# Swapping side chains on a nanobody against a Shewanella Hpt protein

Our target is the Hpt domain-containing protein of Shewanella indica: MREQLLHELLNANEADLISLKSALKDGDEDKTKSIAHKIKGAAKIISATSIVKHCEQLEQAETLEEASVYLVTLSNSLEHLAGDIRSYLSSKKKEQMDFAI

Our starting nanobody, numbered sequentially rather than by an antibody scheme: QVKLEESGGGLVQAGRSLRLSCAASEHSSDIFLLGWFRQAPGKERESVAVIDLIRGSTSYADSVKGRFTISRDNAKKTLYLQMNSLKPEDTAVYYCAALYLDSPYGDSWGQGTQVTVSS

A model of the two together, with the target as the first chain:
């Protein structure tokens, strides 16, 4: 159950980051802030404080140029989180395989 | 993915200037943001300056506005950061980075160059 929720979070964050980059490229401020809000909600649930901070900065950006600064920081933080989740899931898969043998 | 290599770091006195360079070993047309980032010991990596390659606009962190200038030379495939009026607070490892539209992750980062500003 915990592993399934982490897989869903990985997939959602990847999809949301792609959409966020596209929204910023298109100059869609409303969509950019909406996606940042969505990522923030998930990040609060897992207490990813740095991601929450970067999403809040992006939501409060007054210009697309300012938003681009916070997008880069958010992208880096999400990539780091994804790496941690994947490492955790990989170690759990190895434990299950070892147990089953 | 493009390989990035930073240079130009070093030890300088407060109030002086440095220019950082970031050479790209390859080019990709998929890059949409280029930037400089820094990480001081025990702190998170933070954005310093960014070029939006779609709009050609630049953006700066508040702490460096008016002192730092990001630029690039397309012919040399090089990104620059001109750092004037340096302060001890600017001491960090400086990284250049390239963000891609087509991928959520797998952005390119350089190895970093140390900048140390003495009072």
């Amino acid at each position: 159950m915990r592993e399934q929720l982490l897989h869903e979070l990985l997939n959602a964050n990847e999809a949301d980051l792609i959409s966020l980059k596209s929204a910023l490229k298109d100059g869609d401020e409303d969509k950019t802030k909406s996606i940042a809000h969505k990522i923030k909600g998930a990040a609060k649930i897992i207490s990813a404080t740095s991601i929450v901070k970067h999403c809040e900065q992006l939501e409060q950006a007054e210009t697309l140029e300012e938003a681009s600064v916070y997008l880069v920081t958010l992208s880096n933080s999400l990539e780091h989180l994804a790496g941690d989740i994947r490492s955790y899931l990989s170690s759990k898969k190895k434990e299950q395989m070892d147990f089953a043998i | 993915q493009v390989k990035l290599e930073e240079s130009g770091g070093g030890l300088v006195q407060a109030g002086r200037s440095l220019r950082l360079s970031c050479a790209a070993s390859e080019h990709s047309s998929d890059i949409f943001l280029l930037g400089w980032f820094r990480q001081a010991p025990g702190k998170e990596r933070e954005s310093v300056a960014v070029i939006d390659l779609i709009r050609g606009s630049t953006s700066y962190a508040d702490s460096v506005k008016g002192r730092f200038t990001i630029s690039r030379d397309n012919a040399k495939k090089t990104l620059y950061l001109q750092m004037n009026s340096l302060k001890p607070e600017d001491t960090a490892v400086y990284y250049c980075a390239a963000l891609y539209l087509d991928s959520p992750y797998g952005d390119s980062w350089g190895q970093g160059t140390q900048v140390t500003v003495s009072s």

Every structure we discuss is predicted, and every verdict on binding is computed from those structures, not measured.

## 1. S59R/Y100F

If we make S59R/Y100F, the nanobody is predicted to bind less strongly. In the parent, our best design so far, CDR2's Ser59 rests against target Glu65, and CDR3's Tyr100 makes a backbone hydrogen bond with target Lys21. The variant has no reliable pose, so we cannot tell which swap hurts.

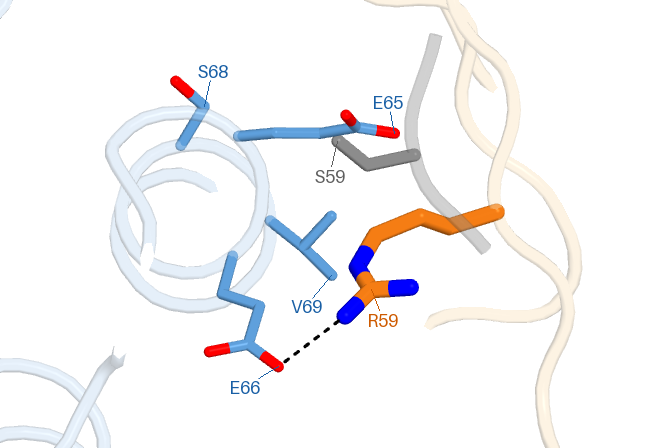
S59R near target Glu65 and Val69, with old side chains gray, new ones orange and target residues blue. Only one of the repeated predictions is pictured each time, with dashes for its possible hydrogen bonds; the description keeps to bonds found in a majority of the models.

## 2. L33Y/P104T

L33Y/P104T leaves us a weaker predicted binder. The parent's Leu33, in CDR1, touches target Ser68, while its Pro104, in CDR3, lies against target Glu14 and Ile18. Again the placement is uncertain. Tyrosine adds bulk and threonine frees the backbone, and either might disturb the fit.

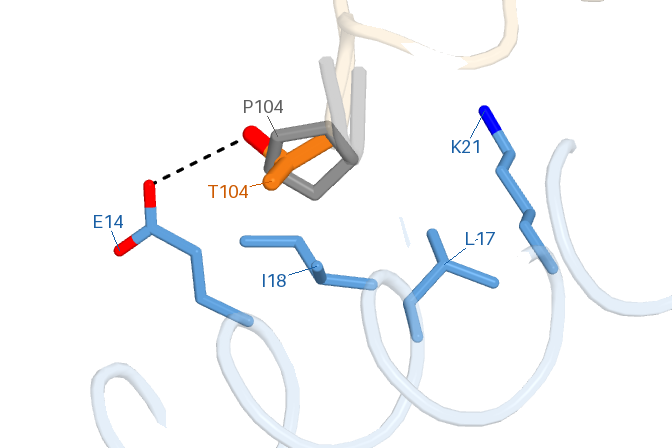
P104T beside target Glu14, Leu17, Ile18 and Lys21.

## 3. L99N/Y100K

With L99N/Y100K, predicted association improves. In CDR3, Leu99 gives up target Leu71 and Val72, and Asn99 hydrogen-bonds to target Lys21 instead. Lys100 keeps the backbone bond to that lysine. The nanobody's Asp107 loses its salt bridge there, but its Glu44 gains a bond to target His54. A polar partner at 99 plausibly suits Lys21, and we carry both swaps forward.

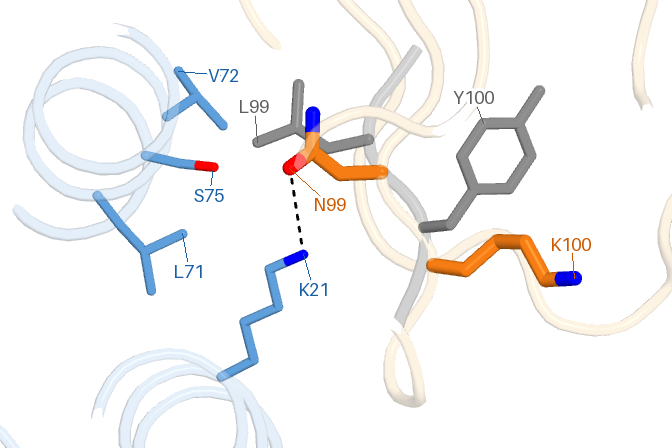
L99N/Y100K with target Lys21, Leu71, Val72 and Ser75.

## 4. N99D/G106I

If N99D/G106I is made, binding is likely to be far better. Asp99 turns the hydrogen bond with target Lys21 into a salt bridge. Further along CDR3, Gly106 hardly reaches the target, whereas Ile106 settles against its Val72. Charge pairing and hydrophobic burial could both contribute, and this becomes the parent.

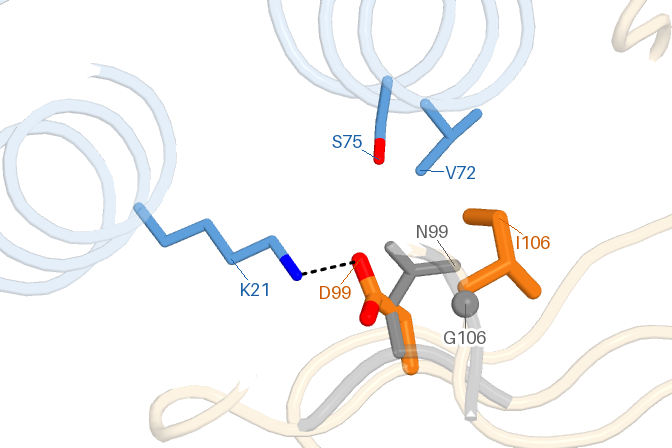
N99D/G106I with target Lys21, Val72 and Ser75.

## 5. L33N/Y105R

L33N/Y105R probably impairs binding severely. The parent's Leu33 now sits on target Val72, which polar Asn33 only grazes. Tyr105, in CDR3, spans target Glu14, Leu17, Leu78 and Glu79, but Arg105 retains only Glu79. Those glutamates might seem to invite arginine, yet the leucines probably favor a ring.

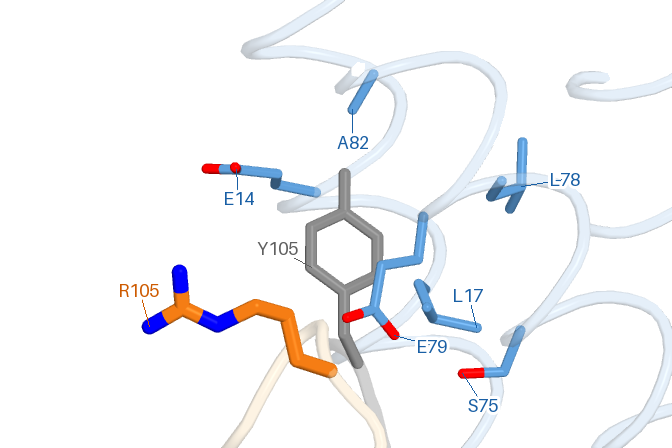
Y105R among target Glu14, Leu17, Leu78 and Glu79.

## 6. S103Q/Y105V

After S103Q/Y105V, predicted binding deteriorates sharply. The parent's Ser103 bonds to target Lys21 through its backbone, and glutamine puts a longer side chain into that stretch of CDR3. Valine probably cannot span Tyr105's patch. With no trustworthy pose, these remain guesses.

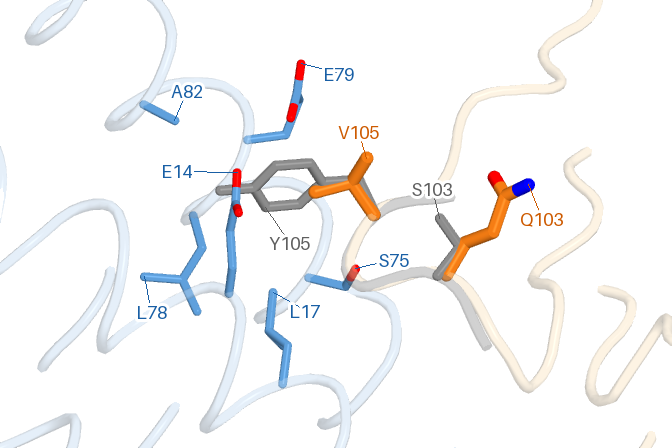
S103Q/Y105V with target Glu14, Leu17, Leu78 and Glu79.

## 7. F32E/R55L

If we introduce F32E/R55L, the nanobody should bind much less strongly. Its Phe32, in CDR1, covers target Lys21, Leu24 and Lys25, while Glu32 finds no lasting contact despite the positive charges. The ring apparently uses the lysines' hydrocarbon stems. In CDR2, Arg55 and Leu55 both merely brush the target.

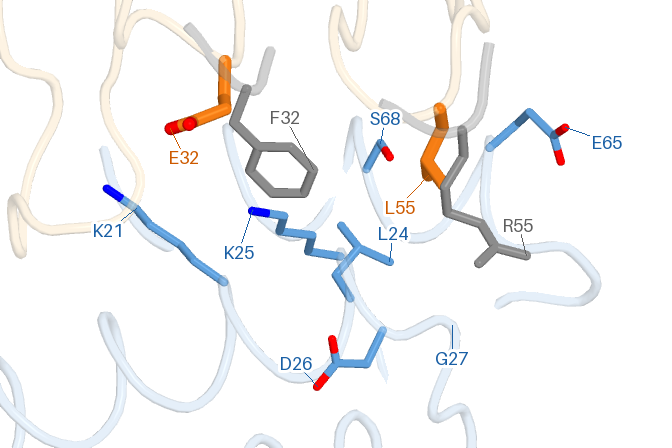
F32E/R55L near target Lys21, Leu24, Lys25 and Glu65.

## 8. R55T/S103T

R55T/S103T gives a weaker binder in the prediction. Thr103 preserves the backbone bond to target Lys21, but short Thr55 loses even arginine's light touch. The nanobody's Phe32 also leaves target Leu24 and Lys25, so residue 55 may help position its neighbors.

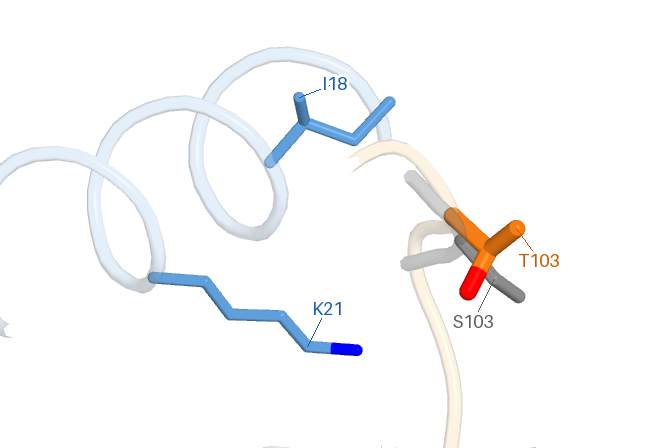
S103T beside target Ile18 and Lys21.

## 9. S57I/S59G

With S57I/S59G, association seems to deteriorate in the model. In CDR2, Ile57 keeps serine's contact with target Glu65 and adds Leu64. But the parent's Ser59 hydrogen-bonds to the target backbone at Glu65, Glu66 and Val69, and glycine lacks the hydroxyl for that. Losing this anchor may outweigh the extra packing.

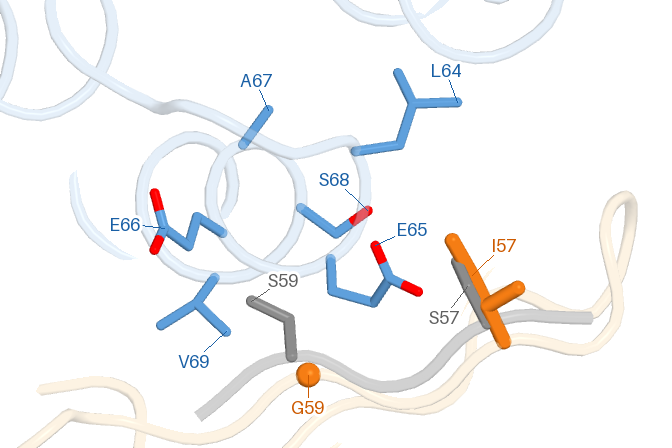
S57I/S59G along target Leu64, Glu65, Glu66 and Val69.

## 10. D99W/L101Q

If D99W/L101Q is made, we expect poorer binding. Trp99 trades the salt bridge for broad contact with target Leu17, Lys21, Leu71, Val72 and Ser75. In CDR3, Gln101 replaces leucine's packing on target Lys21 and Lys25 with hydrogen bonds. The nanobody's Ile106 loses target Val72, perhaps displaced by tryptophan, so a wider footprint at one position need not help.

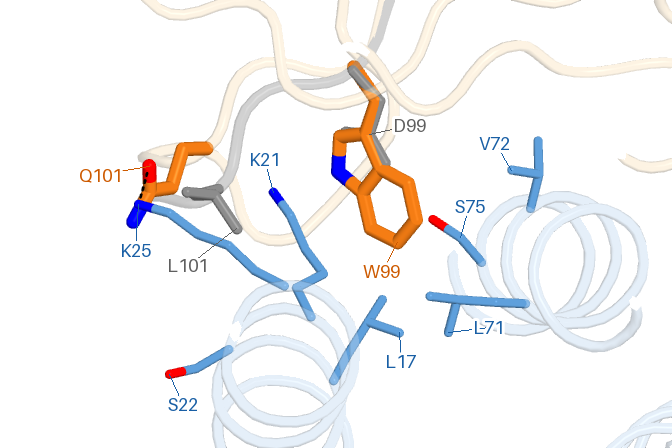
D99W/L101Q with target Lys21, Lys25, Leu71 and Val72.

## 11. R55K/S59N

R55K/S59N is predicted to impair binding badly. Lys55 gains a bond to the backbone of target Leu24. Asn59 keeps serine's bond to target Glu65, but loses those to Glu66 and Val69. The nanobody's Phe32 and Leu33 also shed packing, suggesting that even these conservative swaps shift the fit.

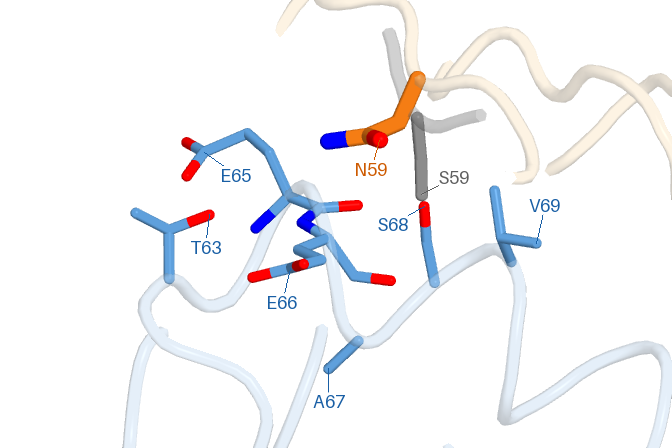
S59N beside target Glu65, Glu66 and Val69.

## 12. S57H/Y105R

Computed binding after S57H/Y105R falls steeply. His57 adds a hydrogen bond to target Glu65, which serine only touches. Arg105 again keeps target Glu79 while abandoning Glu14, Leu17 and Leu78. Seeing the same loss with a different companion swap strengthens our suspicion of arginine here.

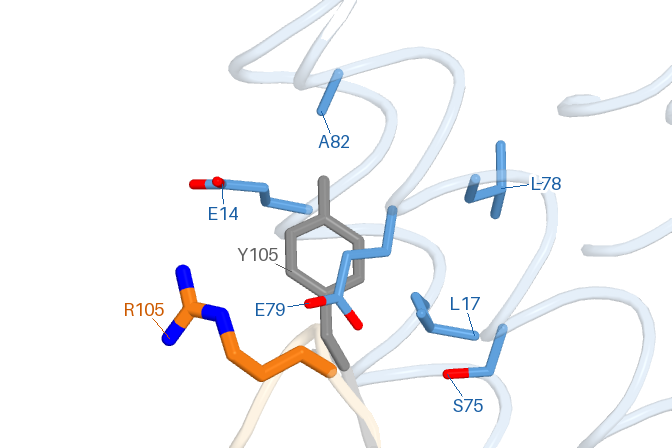
Y105R with target Glu14, Leu17, Leu78 and Glu79.

## 13. F32I/S57A

If the parent takes F32I/S57A, it is expected to bind far less strongly. Ala57 still touches target Glu65. Ile32 holds target Lys21 but misses Leu24 and Lys25, which phenylalanine reaches. Hydrophobicity alone seems insufficient here, and the ring's breadth may matter.

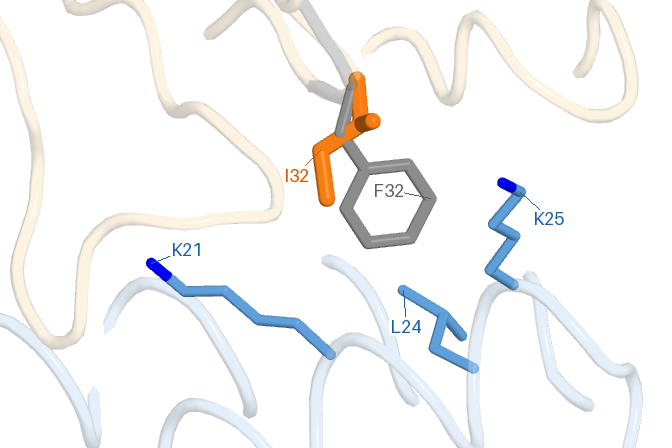
F32I beside target Lys21, Leu24 and Lys25.

## 14. R55T/P104D

R55T/P104D leaves a much weaker predicted binder. The parent's Arg55 is peripheral, but its Pro104 nestles against target Glu14, Leu17 and Ile18, with backbone bonds to Lys21 and Ser75. Aspartate would put negative charge beside a glutamate and two hydrophobic residues. That is an inference, since no dependable pose emerges.

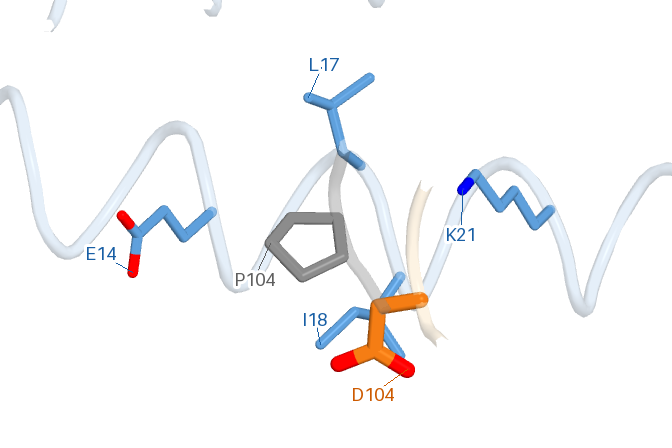
P104D laid onto the parent's pose, near target Glu14, Leu17, Ile18 and Lys21.

## 15. P104N/Y105N

With P104N/Y105N, modelled association deteriorates greatly. Both CDR3 rings give way to small polar amides, which probably cover target Leu17, Ile18 and Leu78 poorly. The complex is too uncertain for us to read new contacts.

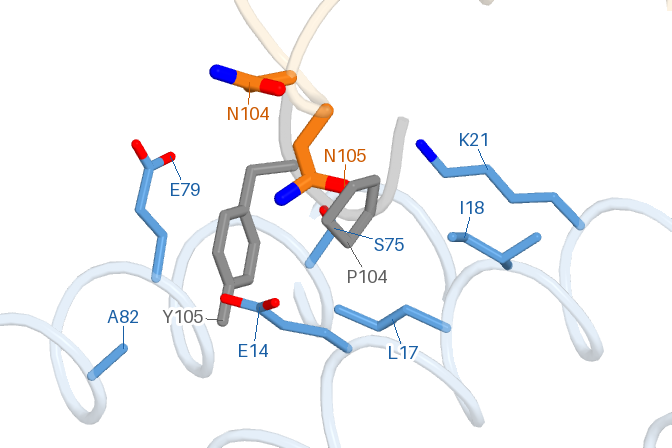
P104N/Y105N laid onto the parent's pose, near target Glu14, Leu17, Ile18 and Glu79.

## 16. R55Y/Y105F

If R55Y/Y105F is made, binding is likely to be far poorer. Yet Phe105 keeps tyrosine's packing partners and adds target Ala82, while Tyr55 gains firmer contact with target Leu24, Leu64 and Glu65. Elsewhere, the nanobody's Phe32 slips from target Leu24 and Lys25, and its Glu44 releases target His54. The contacts do not clearly explain so large a drop.

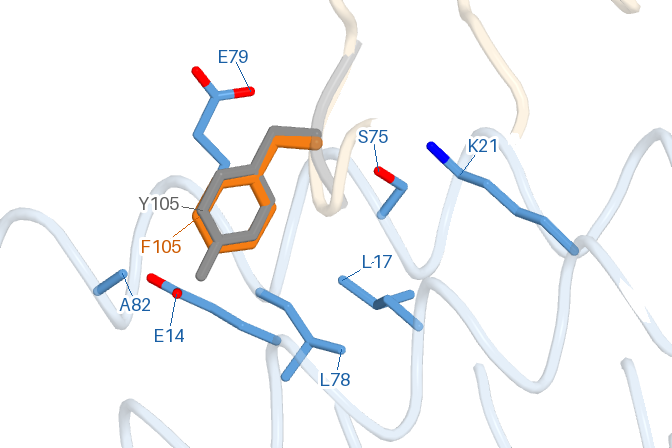
Y105F among target Leu17, Leu78, Glu79 and Ala82.

## 17. T58A/P104N

T58A/P104N probably weakens binding a great deal. The parent's Thr58, in CDR2, only skims target Glu65, so suspicion falls on losing Pro104's rigidity and its packing on target Leu17 and Ile18. Once more, replacing that proline comes with an unresolved pose.

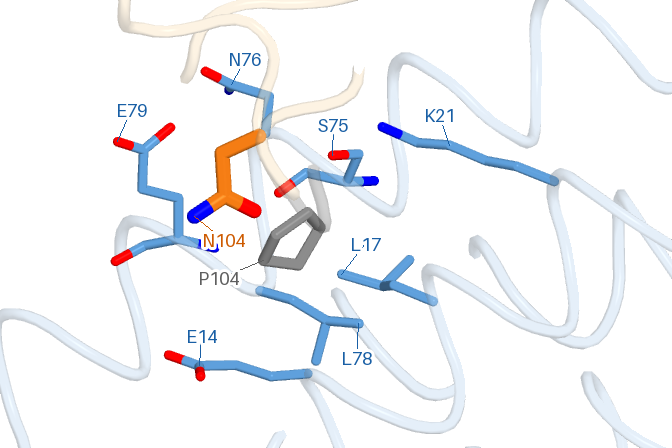
P104N laid onto the parent's pose, near target Glu14, Leu17 and Lys21.

## 18. D99Q/S103T

After D99Q/S103T, predicted binding improves. Gln99 gives up the salt bridge, lying against target Lys21 and hydrogen-bonding to target Ser75 instead. Thr103 keeps its backbone bond to Lys21, and the nanobody's Phe37 and Val50 gain target Thr73 and Val72, respectively. Negative charge at 99 thus looks dispensable. Thr103 also appeared in the weaker variant of step 8, so we keep both swaps without crediting either alone.

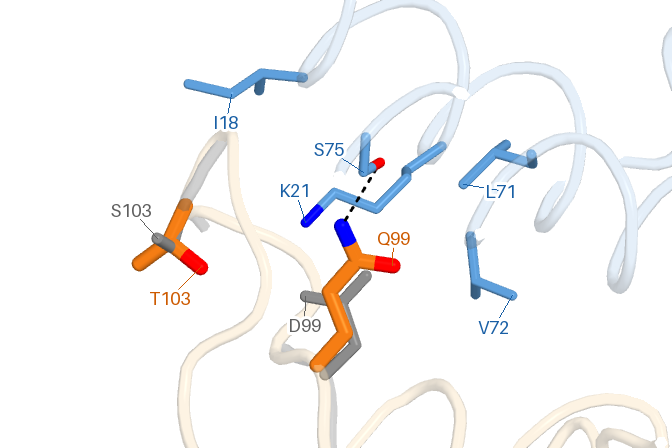
D99Q/S103T with target Ile18, Lys21, Val72 and Ser75.

## What this target wants

Our best design comes from step 18 and carries L99Q/Y100K/S103T/G106I. It has a confidently modelled interface and is predicted to bind far better than the start.

Here is its sequence: QVKLEESGGGLVQAGRSLRLSCAASEHSSDIFLLGWFRQAPGKERESVAVIDLIRGSTSYADSVKGRFTISRDNAKKTLYLQMNSLKPEDTAVYYCAAQKLDTPYIDSWGQGTQVTVSS

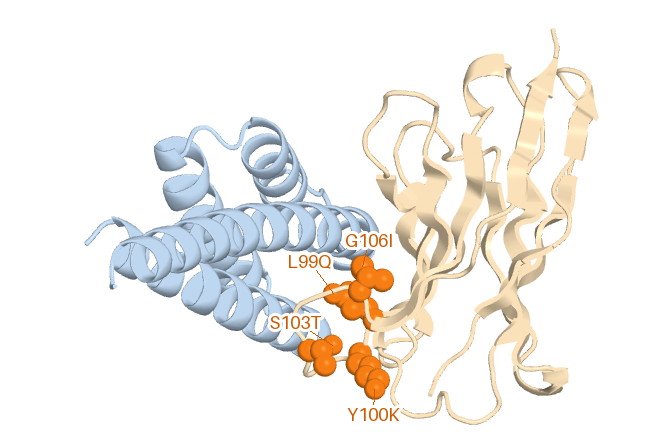
The final complex, with the target pale blue, the nanobody pale orange and side chains that differ from the start as orange spheres.

Because the swaps come in pairs, our lessons about single positions are inferences. The predictions favor a CDR3 gathered around target Lys21, with a modestly sized polar residue at 99, leucine packing at 101, and backbone bonds from 100 and 103, where lysine and threonine are accommodated. Isoleucine at 106 accompanies the largest gain.

They also favor rings on the target's hydrophobic patches: Pro104 and Tyr105 over target Leu17, Ile18 and Leu78, and Phe32 across the target's Lys21 and Lys25. On the target's Val69 and Val72, the nanobody uses hydrophobic Leu33, Phe37 and Val50, while its small Ser59 bonds to the nearby backbone. Arg55 is worth keeping too, since every variant replacing it fares worse, and it finally forms a salt bridge with target Glu65.

What the predictions discourage is extra bulk at 99, losing the serine at 59, and trading the rings at 32, 104 or 105 for smaller or charged side chains, even when an opposite charge sits close by.